Scientist: The target is an ABM domain-containing protein from Leptolinea: MFLTTLHGHVSKENRRTLEESFAKKSKHPPEGLLQSFLIHDKQDKSDWQVISVWRSEEAYNEAKSSGLADTYEALFLEAGSQPERRHYDVQERFMRI

The starting nanobody, numbered sequentially along its chain, is: QVKLEESGGGSVQTGGSLRLTCAASGRTSSIFYMGWFRQAPGKEREFVSGIDWRIGYTGYADSVKGRFTISRDNAKNTVDLQMNSLKPEDTAIYYCAALASDPSSKHGNSKAYWGQGTQVTVSS

A model of the two together, with the target as the first chain:
């Protein structure tokens, strides 16, 4: 399991654009993408992220090599933001069934 | 490394049409997204329309849906914005933007490029 994030600041005026773009871009997920979350900080509502959960780092790298892993970056540009990307190995996981 | 040049701006009356063109030059093979933005006097720059050709995405701001159409010509590295049924509130400077993959980025972030803008004026 491999996790990526996009983080950016989005003004109040651009929040709807961000949310609508996320919904449209999510209609064409790359093969290895399991889920994505569009979130904002509860205390700073200008602080937004997209958190993506990938089946594996290999699946992410395949999507990246075909240019599909960058899909959500345009979402932040459309909302007037330049996002920062980070990658995370998942070391441990708990799931409640 | 990537340069964007807008053309096709001008003045029209309400109900008129204009076609904007954005031409990309330089290292265009890394571009995967192009879009149009606009800024009216005293307002923030806002999204108008965008196209991501890797995933077949096109997007439009609510204010322009049904009136504007974005299209891409891969052979010419151009993106056009056909603007129909223009209104005075469409008056703004229109900017082209592109996102390109940037392998030198620390975390694989794309790089944004902007054109100089072209004026569109819609009179009553």
């Amino acid at each position: 399991m491999f996790l990526t994030t996009l983080h950016g600041h989005v003004s109040k005026e651009n929040r709807r654009t961000l949310e609508e773009s996320f919904a449209k871009k999510s209609k064409h997920p790359p093969e290895g993408l399991l889920q994505s979350f569009l979130i904002h900080d509860k205390q700073d509502k200008s602080d937004w992220q997209v958190i993506s959960v990938w089946r594996s780092e290999e699946a992410y790298n395949e999507a990246k090599s075909s240019g599909l892993a960058d899909t959500y970056e345009a979402l932040f540009l459309e909302a007037g933001s330049q996002p920062e990307r980070r990658h995370y190995d998942v070391q441990e996981r708990f799931m409640r069934i | 490394q990537v340069k964007l040049e807008e053309s096709g701006g001008g003045s029209v009356q309400t109900g008129g049409s204009l076609r904007l063109t954005c031409a990309a030059s330089g290292r265009t093979s890394s571009i995967f997204y192009m879009g149009w933005f606009r800024q009216a006097p005293g307002k923030e720059r806002e999204f108008v329309s965008g196209i991501d050709w890797r995933i077949g995405y096109t997007g439009y701001a609510d204010s322009v849906k049904g009136r504007f159409t974005i299209s891409r010509d891969n052979a010419k590295n151009t993106v056009d914005l056909q603007m129909n049924s223009l209104k005075p509130e469409d008056t703004a400077i229109y900017y082209c933007a592109a996102l390109a993959s940037d392998p030198s980025s620390k975390h694989g972030n794309s790089k944004a490029y902007w054109g100089q803008g072209t004026q569109v004026t819609v009179s009553s």

Colleague: Every structure and binding effect here is computed, a judgement from the predicted interface rather than a measurement.

Scientist: True or false: Asp52→Phe + Arg54→Lys, in the nanobody's CDR2, weakens binding.

Colleague: False; predicted binding is roughly equal, so the template stays. Phe52 gains contact with the target's Lys25, Thr71 and Ala74. However, position 54 trades its salt bridge with target Asp70 for a backbone hydrogen bond to Ser65, and binder Tyr57 loses its bond to target Glu78. Gains and losses may cancel.

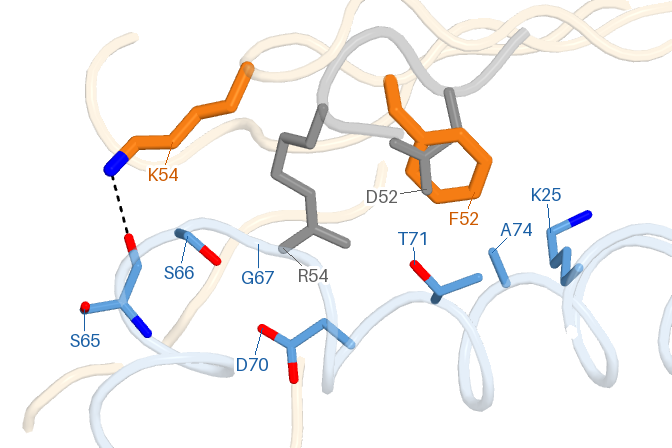
Asp52→Phe + Arg54→Lys near target Lys25, Ser65, Asp70 and Thr71, with old side chains gray, new ones orange and target residues blue. These views use one predicted model apiece and draw its polar contacts as dashes; the discussion ignores those that don't recur across predictions.

Scientist: Is Gly108→Asp + Asn109→Leu, in CDR3, expected to enhance or reduce affinity?

Colleague: Expected to reduce it greatly, with no reliable docking. Asn109 hydrogen-bonds to the backbone of target Arg85, which leucine's side chain cannot do, and Asp108 would bring negative charge near the target's Asp70 and Glu73. Either could be responsible.

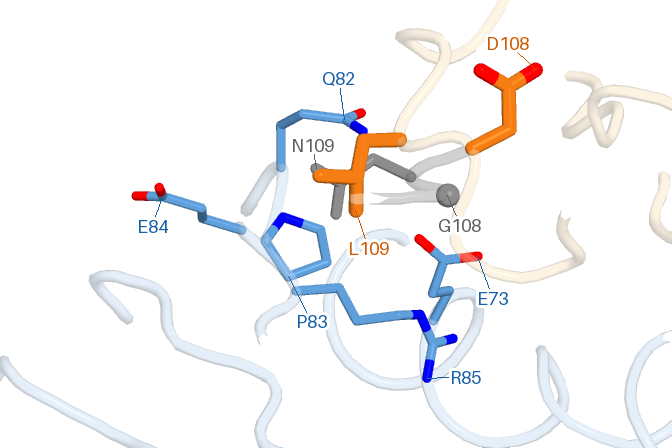
Gly108→Asp + Asn109→Leu, overlaid on the template's pose, near target Glu73, Glu84 and Arg85.

Scientist: Is Arg54→Asp + Leu99→Tyr favourable for binding?

Colleague: No, it is predicted to be unfavourable, and the pose becomes uncertain. Aspartate replaces Arg54's attraction to target Asp70 with possible repulsion. In CDR3, Leu99 nestles against the target helix at Glu73, Ala74 and Leu77, where tyrosine may be too bulky.

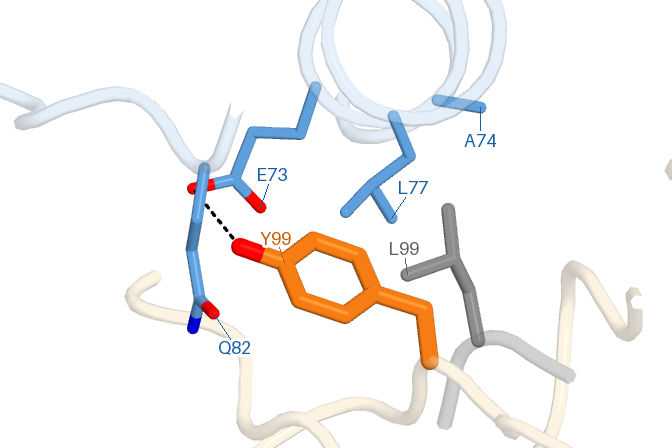
Leu99→Tyr beside target Glu73, Ala74 and Leu77.

Scientist: Evaluate the effect of Pro103→Thr + Ala112→Tyr, both in CDR3.

Colleague: Predicted affinity increases, and this becomes the template. Ala112 only grazes the target's Leu77 and Gln82, whereas tyrosine's ring rests against both, plausibly covering more nonpolar surface. Thr103 merely brushes target Lys64.

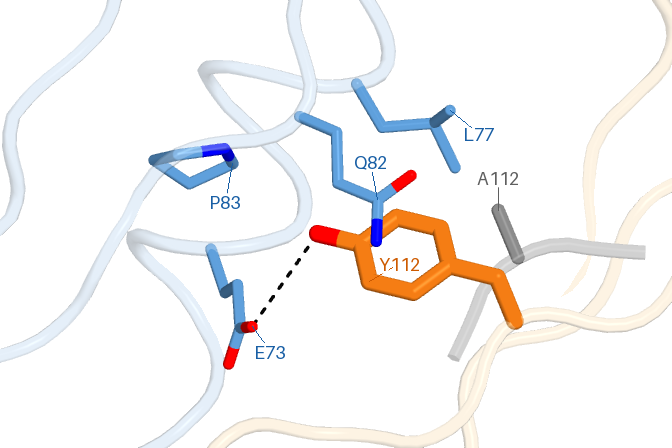
Ala112→Tyr beside target Leu77 and Gln82.

Scientist: True or false: Arg54→Lys + Thr103→Pro binds less tightly than the new template.

Colleague: False; modelled binding is about the same, and neither change is kept. Lys54 still meets target Gly67 but loses arginine's backbone hydrogen bond to Ser66. Restoring proline gives up only a faint contact, which suggests Tyr112 supplies most of the previous gain.

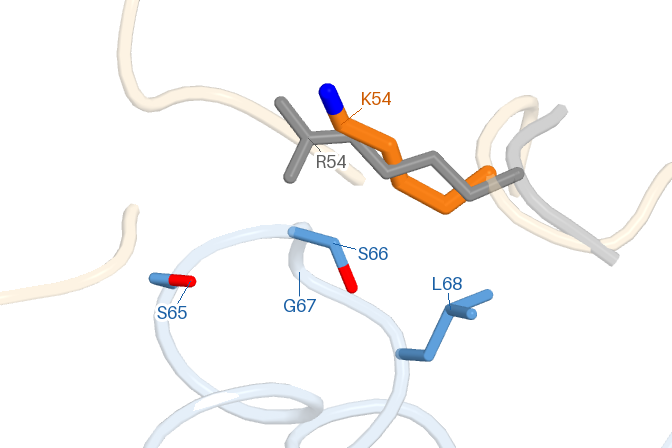
Arg54→Lys near target Ser66 and Gly67.

Scientist: Should Tyr33→Pro + Leu99→Arg raise or lower affinity?

Colleague: It is predicted to lower it sharply, leaving no dependable pose. Tyr33, in CDR1, lies against the target's Ala74 and Leu77 and hydrogen-bonds to Glu78. Proline lacks both the aromatic ring and the hydroxyl, while Arg99 would put a charge on the same nonpolar patch.

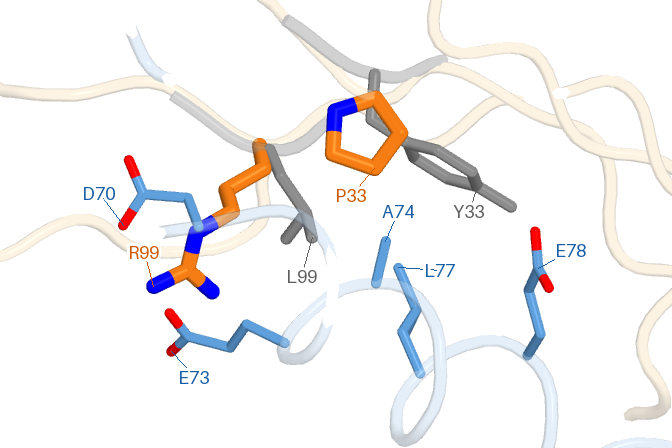
Tyr33→Pro + Leu99→Arg, overlaid on the template's pose, near target Ala74, Leu77 and Glu78.

Scientist: Does Tyr57→Lys + Tyr112→Ala favour binding?

Colleague: No, the prediction is unfavourable. In CDR2, Tyr57 contacts the target's Lys24 and Lys25 and hydrogen-bonds to Glu78. Lys57 instead forms a salt bridge with Glu78 and reaches Asn14, Thr17 and Leu75 as the pose shifts. Ala112 loses target Leu77. The new contacts apparently cannot make up for the missing rings.

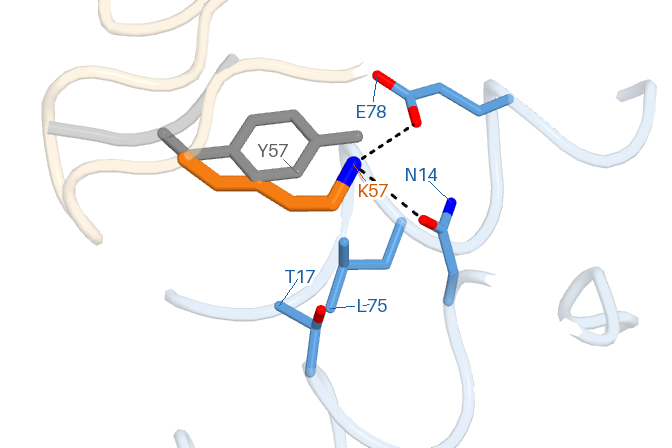
Tyr57→Lys near target Asn14, Thr17, Leu75 and Glu78, with the old binder overlaid on the new pose.

Scientist: What does Tyr33→Asp + Asn109→Leu do to affinity?

Colleague: Computed affinity falls steeply, and no clear binding mode emerges. Asp33 would face target Glu78 with a like charge, and Leu109 again lacks the side-chain hydrogen bond to target Arg85. Their effects cannot be separated.

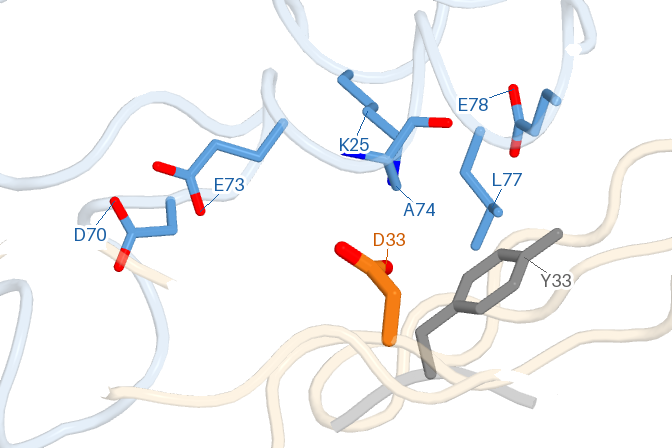
Tyr33→Asp near target Ala74, Leu77 and Glu78.

Scientist: True or false: Tyr33→Lys + Ile55→Leu weakens binding.

Colleague: True, predicted binding is far weaker, without a trustworthy pose. Lysine could in principle pair with target Glu78, but it lacks tyrosine's flat face. Leucine also reshapes the CDR2 side chain that touches the target's Lys25 and Thr71, so the cause is ambiguous.

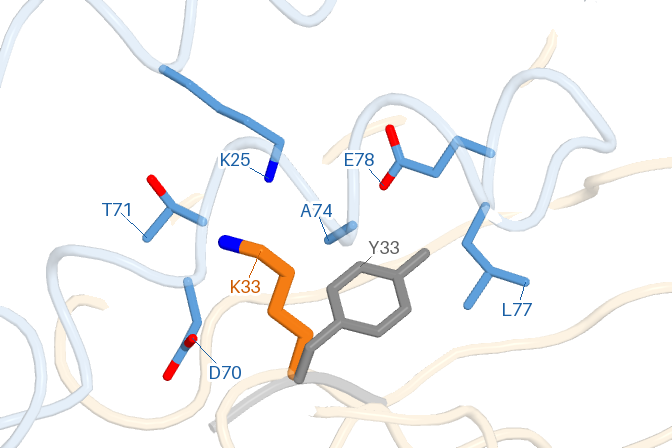
Tyr33→Lys, overlaid on the template's pose, near target Ala74, Leu77 and Glu78.

Scientist: Is Tyr33→Glu alone expected to enhance or reduce affinity?

Colleague: Expected to reduce it drastically; this change by itself leaves the docking uncertain. It probably both uncovers the target's Ala74 and Leu77 and replaces the hydrogen bond to Glu78 with repulsion.

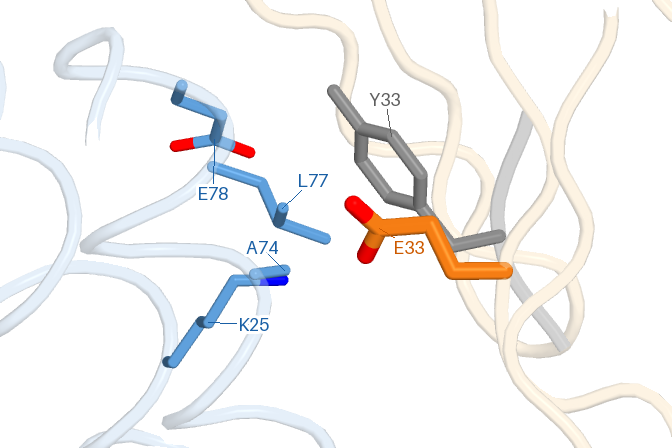
Tyr33→Glu near target Ala74, Leu77 and Glu78.

Scientist: Is Asp52→Ser + Thr103→Trp a favourable pair?

Colleague: No, it is modelled as unfavourable. Position 52 stays marginal, while Trp103 gains contact with the target's Asn61 and Ser65. Meanwhile binder Arg54, Ile55 and Tyr57 lose touch with target Gly67, Thr71 and Lys24, respectively. That loosening of CDR2 may outweigh the added ring.

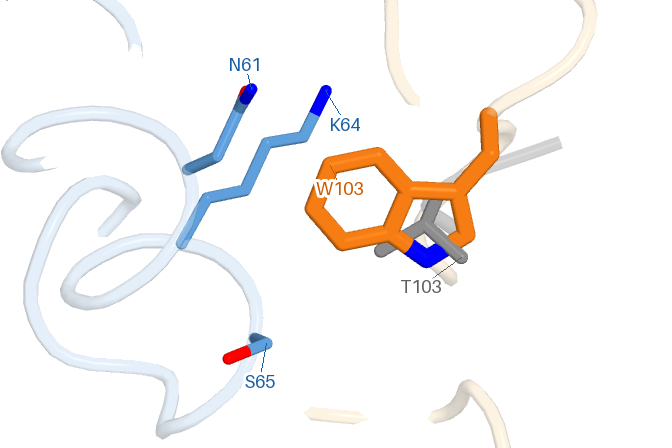
Thr103→Trp near target Asn61, Lys64 and Ser65.

Scientist: Evaluate His107→Tyr, in CDR3.

Colleague: It has no discernible effect on predicted affinity, so the template stands. Tyrosine keeps the backbone hydrogen bond to target His87 and also leans on Arg85, Arg86 and His87. The contacts don't explain why this brings no gain.

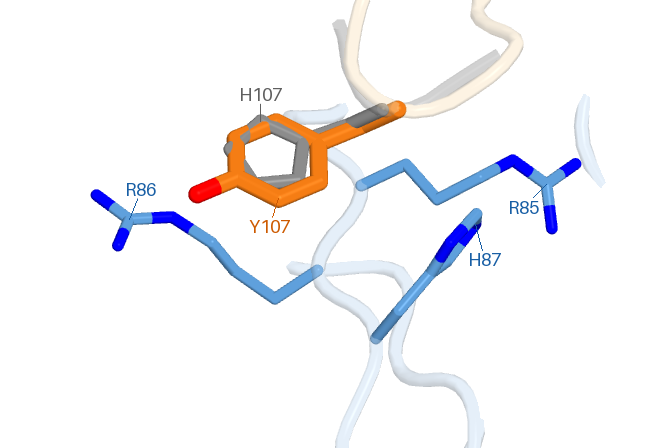
His107→Tyr beside target Arg85, Arg86 and His87.

Scientist: True or false: Tyr33→Phe + Tyr112→Phe binds less tightly.

Colleague: True, far less tightly in the prediction, with no settled pose. Both rings remain and only their hydroxyls go. Tyr33's hydroxyl bonds to target Glu78, while Tyr112 shows no such bond, so position 33 is the likelier cause, though it isn't isolated.

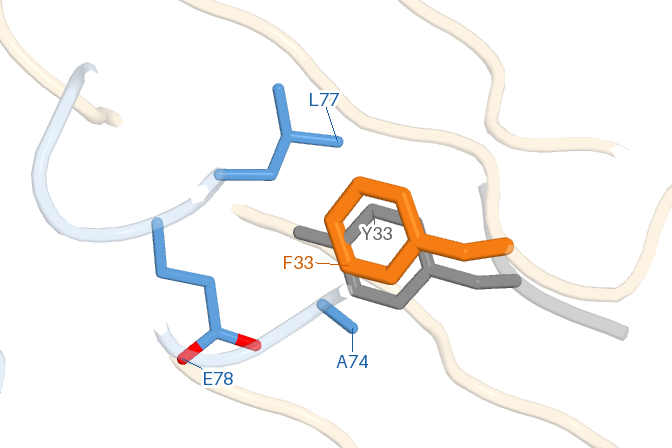
Tyr33→Phe beside target Ala74, Leu77 and Glu78.

Scientist: Would Gly59→Ser + Ser101→Gly enhance or reduce affinity?

Colleague: It is expected to do neither, and is not carried forward. Ser59, in CDR2, only skims target Glu78. In CDR3, Gly101 gives up serine's hydrogen bond to target Asp70, which therefore looks dispensable. Binder Tyr57 also lets go of Glu78 without evident net cost.

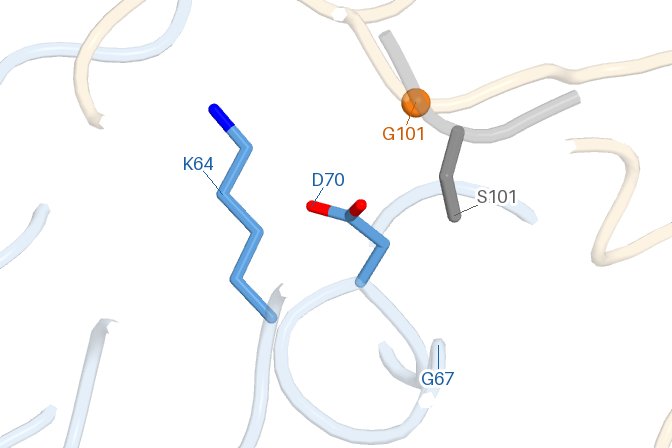
Ser101→Gly near target Lys64, Gly67 and Asp70.

Scientist: Is Ser101→Phe favourable?

Colleague: Yes, it is predicted to be favourable and becomes the template. The bond to target Asp70 gives way to a ring lying across Ser65, Ser66 and Gly67, small residues that plausibly leave room for a broad side chain. Binder His107 also gains contact with target His87.

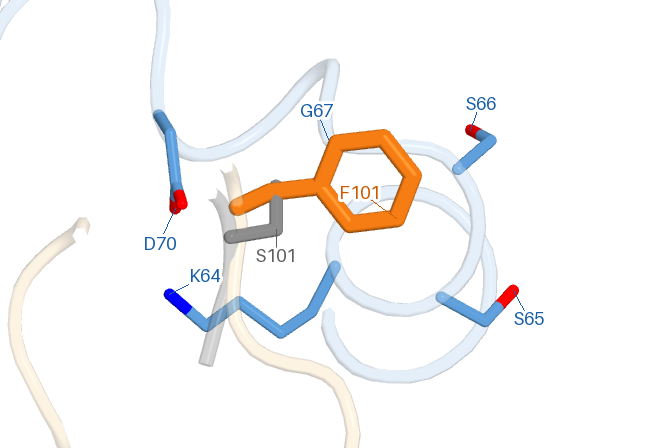
Ser101→Phe beside target Ser65, Ser66, Gly67 and Asp70.

Scientist: How does Phe32→Leu, in CDR1, affect affinity?

Colleague: Predicted affinity decreases greatly. Leucine still touches target Asp70 and adds Gly67, so its own contacts don't explain the drop. Binder Ile55 and Tyr57 lose target Lys25, and Tyr57 loses its bond to Glu78, hinting that Phe32's ring helps position CDR2.

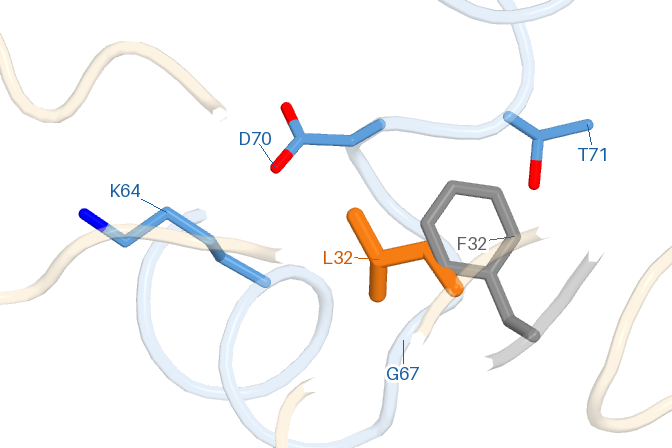
Phe32→Leu near target Gly67 and Asp70.

Scientist: True or false: Gly56→Asn + His107→Tyr weakens binding.

Colleague: False; it is predicted to bind more tightly, and both changes are kept. Tyr107 stays against target His87 but now hydrogen-bonds to Glu57 instead. Asn56, in CDR2, makes no lasting contact, though its neighbour Tyr57 gains a bond to target Lys25. Since His107→Tyr alone is neutral on an earlier template, the gain may depend on Asn56 or Phe101.

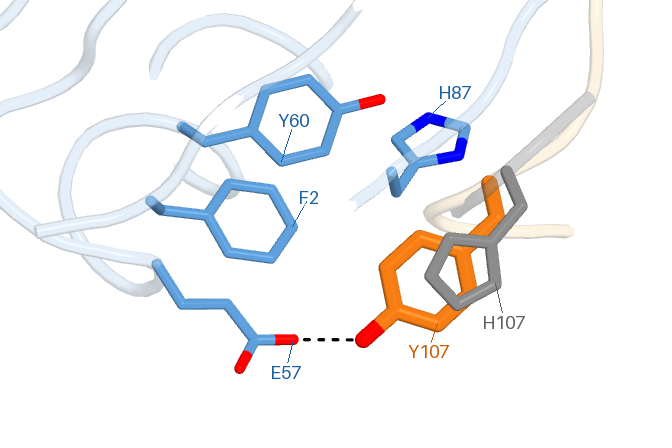
His107→Tyr near target Glu57, Tyr60 and His87.

Scientist: Which design is best overall?

Colleague: That last one, with far better predicted binding than the start. It carries Gly56→Asn + Ser101→Phe + Pro103→Thr + His107→Tyr + Ala112→Tyr: QVKLEESGGGSVQTGGSLRLTCAASGRTSSIFYMGWFRQAPGKEREFVSGIDWRINYTGYADSVKGRFTISRDNAKNTVDLQMNSLKPEDTAIYYCAALAFDTSSKYGNSKYYWGQGTQVTVSS

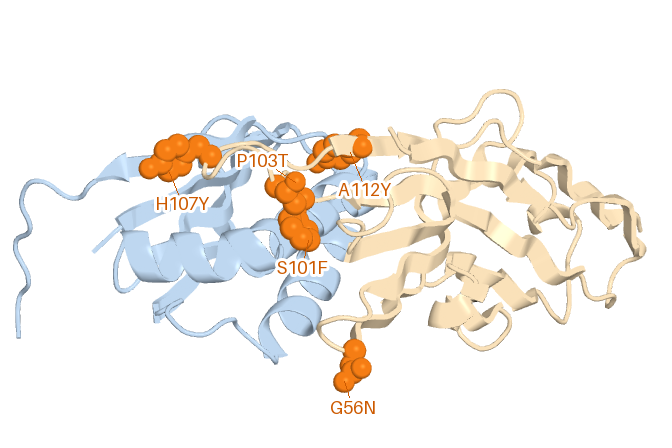
The final complex, with the target pale blue, the binder pale orange and the changed side chains as orange spheres.

Scientist: What does this target want from a binder?

Colleague: The predictions favour covering the target helix around Ala74, Leu77 and Glu78. Binder Tyr33 is central, apparently needing both ring and hydroxyl, supported by Leu99, Tyr57, Tyr112 and the framework's Phe37 and Phe47. They also favour phenylalanine at binder position 32, beside target Asp70, and at 101, over target Ser66 and Gly67. Arginine or lysine suits binder position 54, and Tyr107 fits near target Glu57 and His87 in the final combination.

They argue against replacing Tyr33 or shrinking Phe32. From paired changes, they more tentatively disfavour acids near target Asp70, bulk or charge at binder position 99, and leucine at 109. Added contacts seem most useful when the existing ones around target Lys25 and Glu78 survive.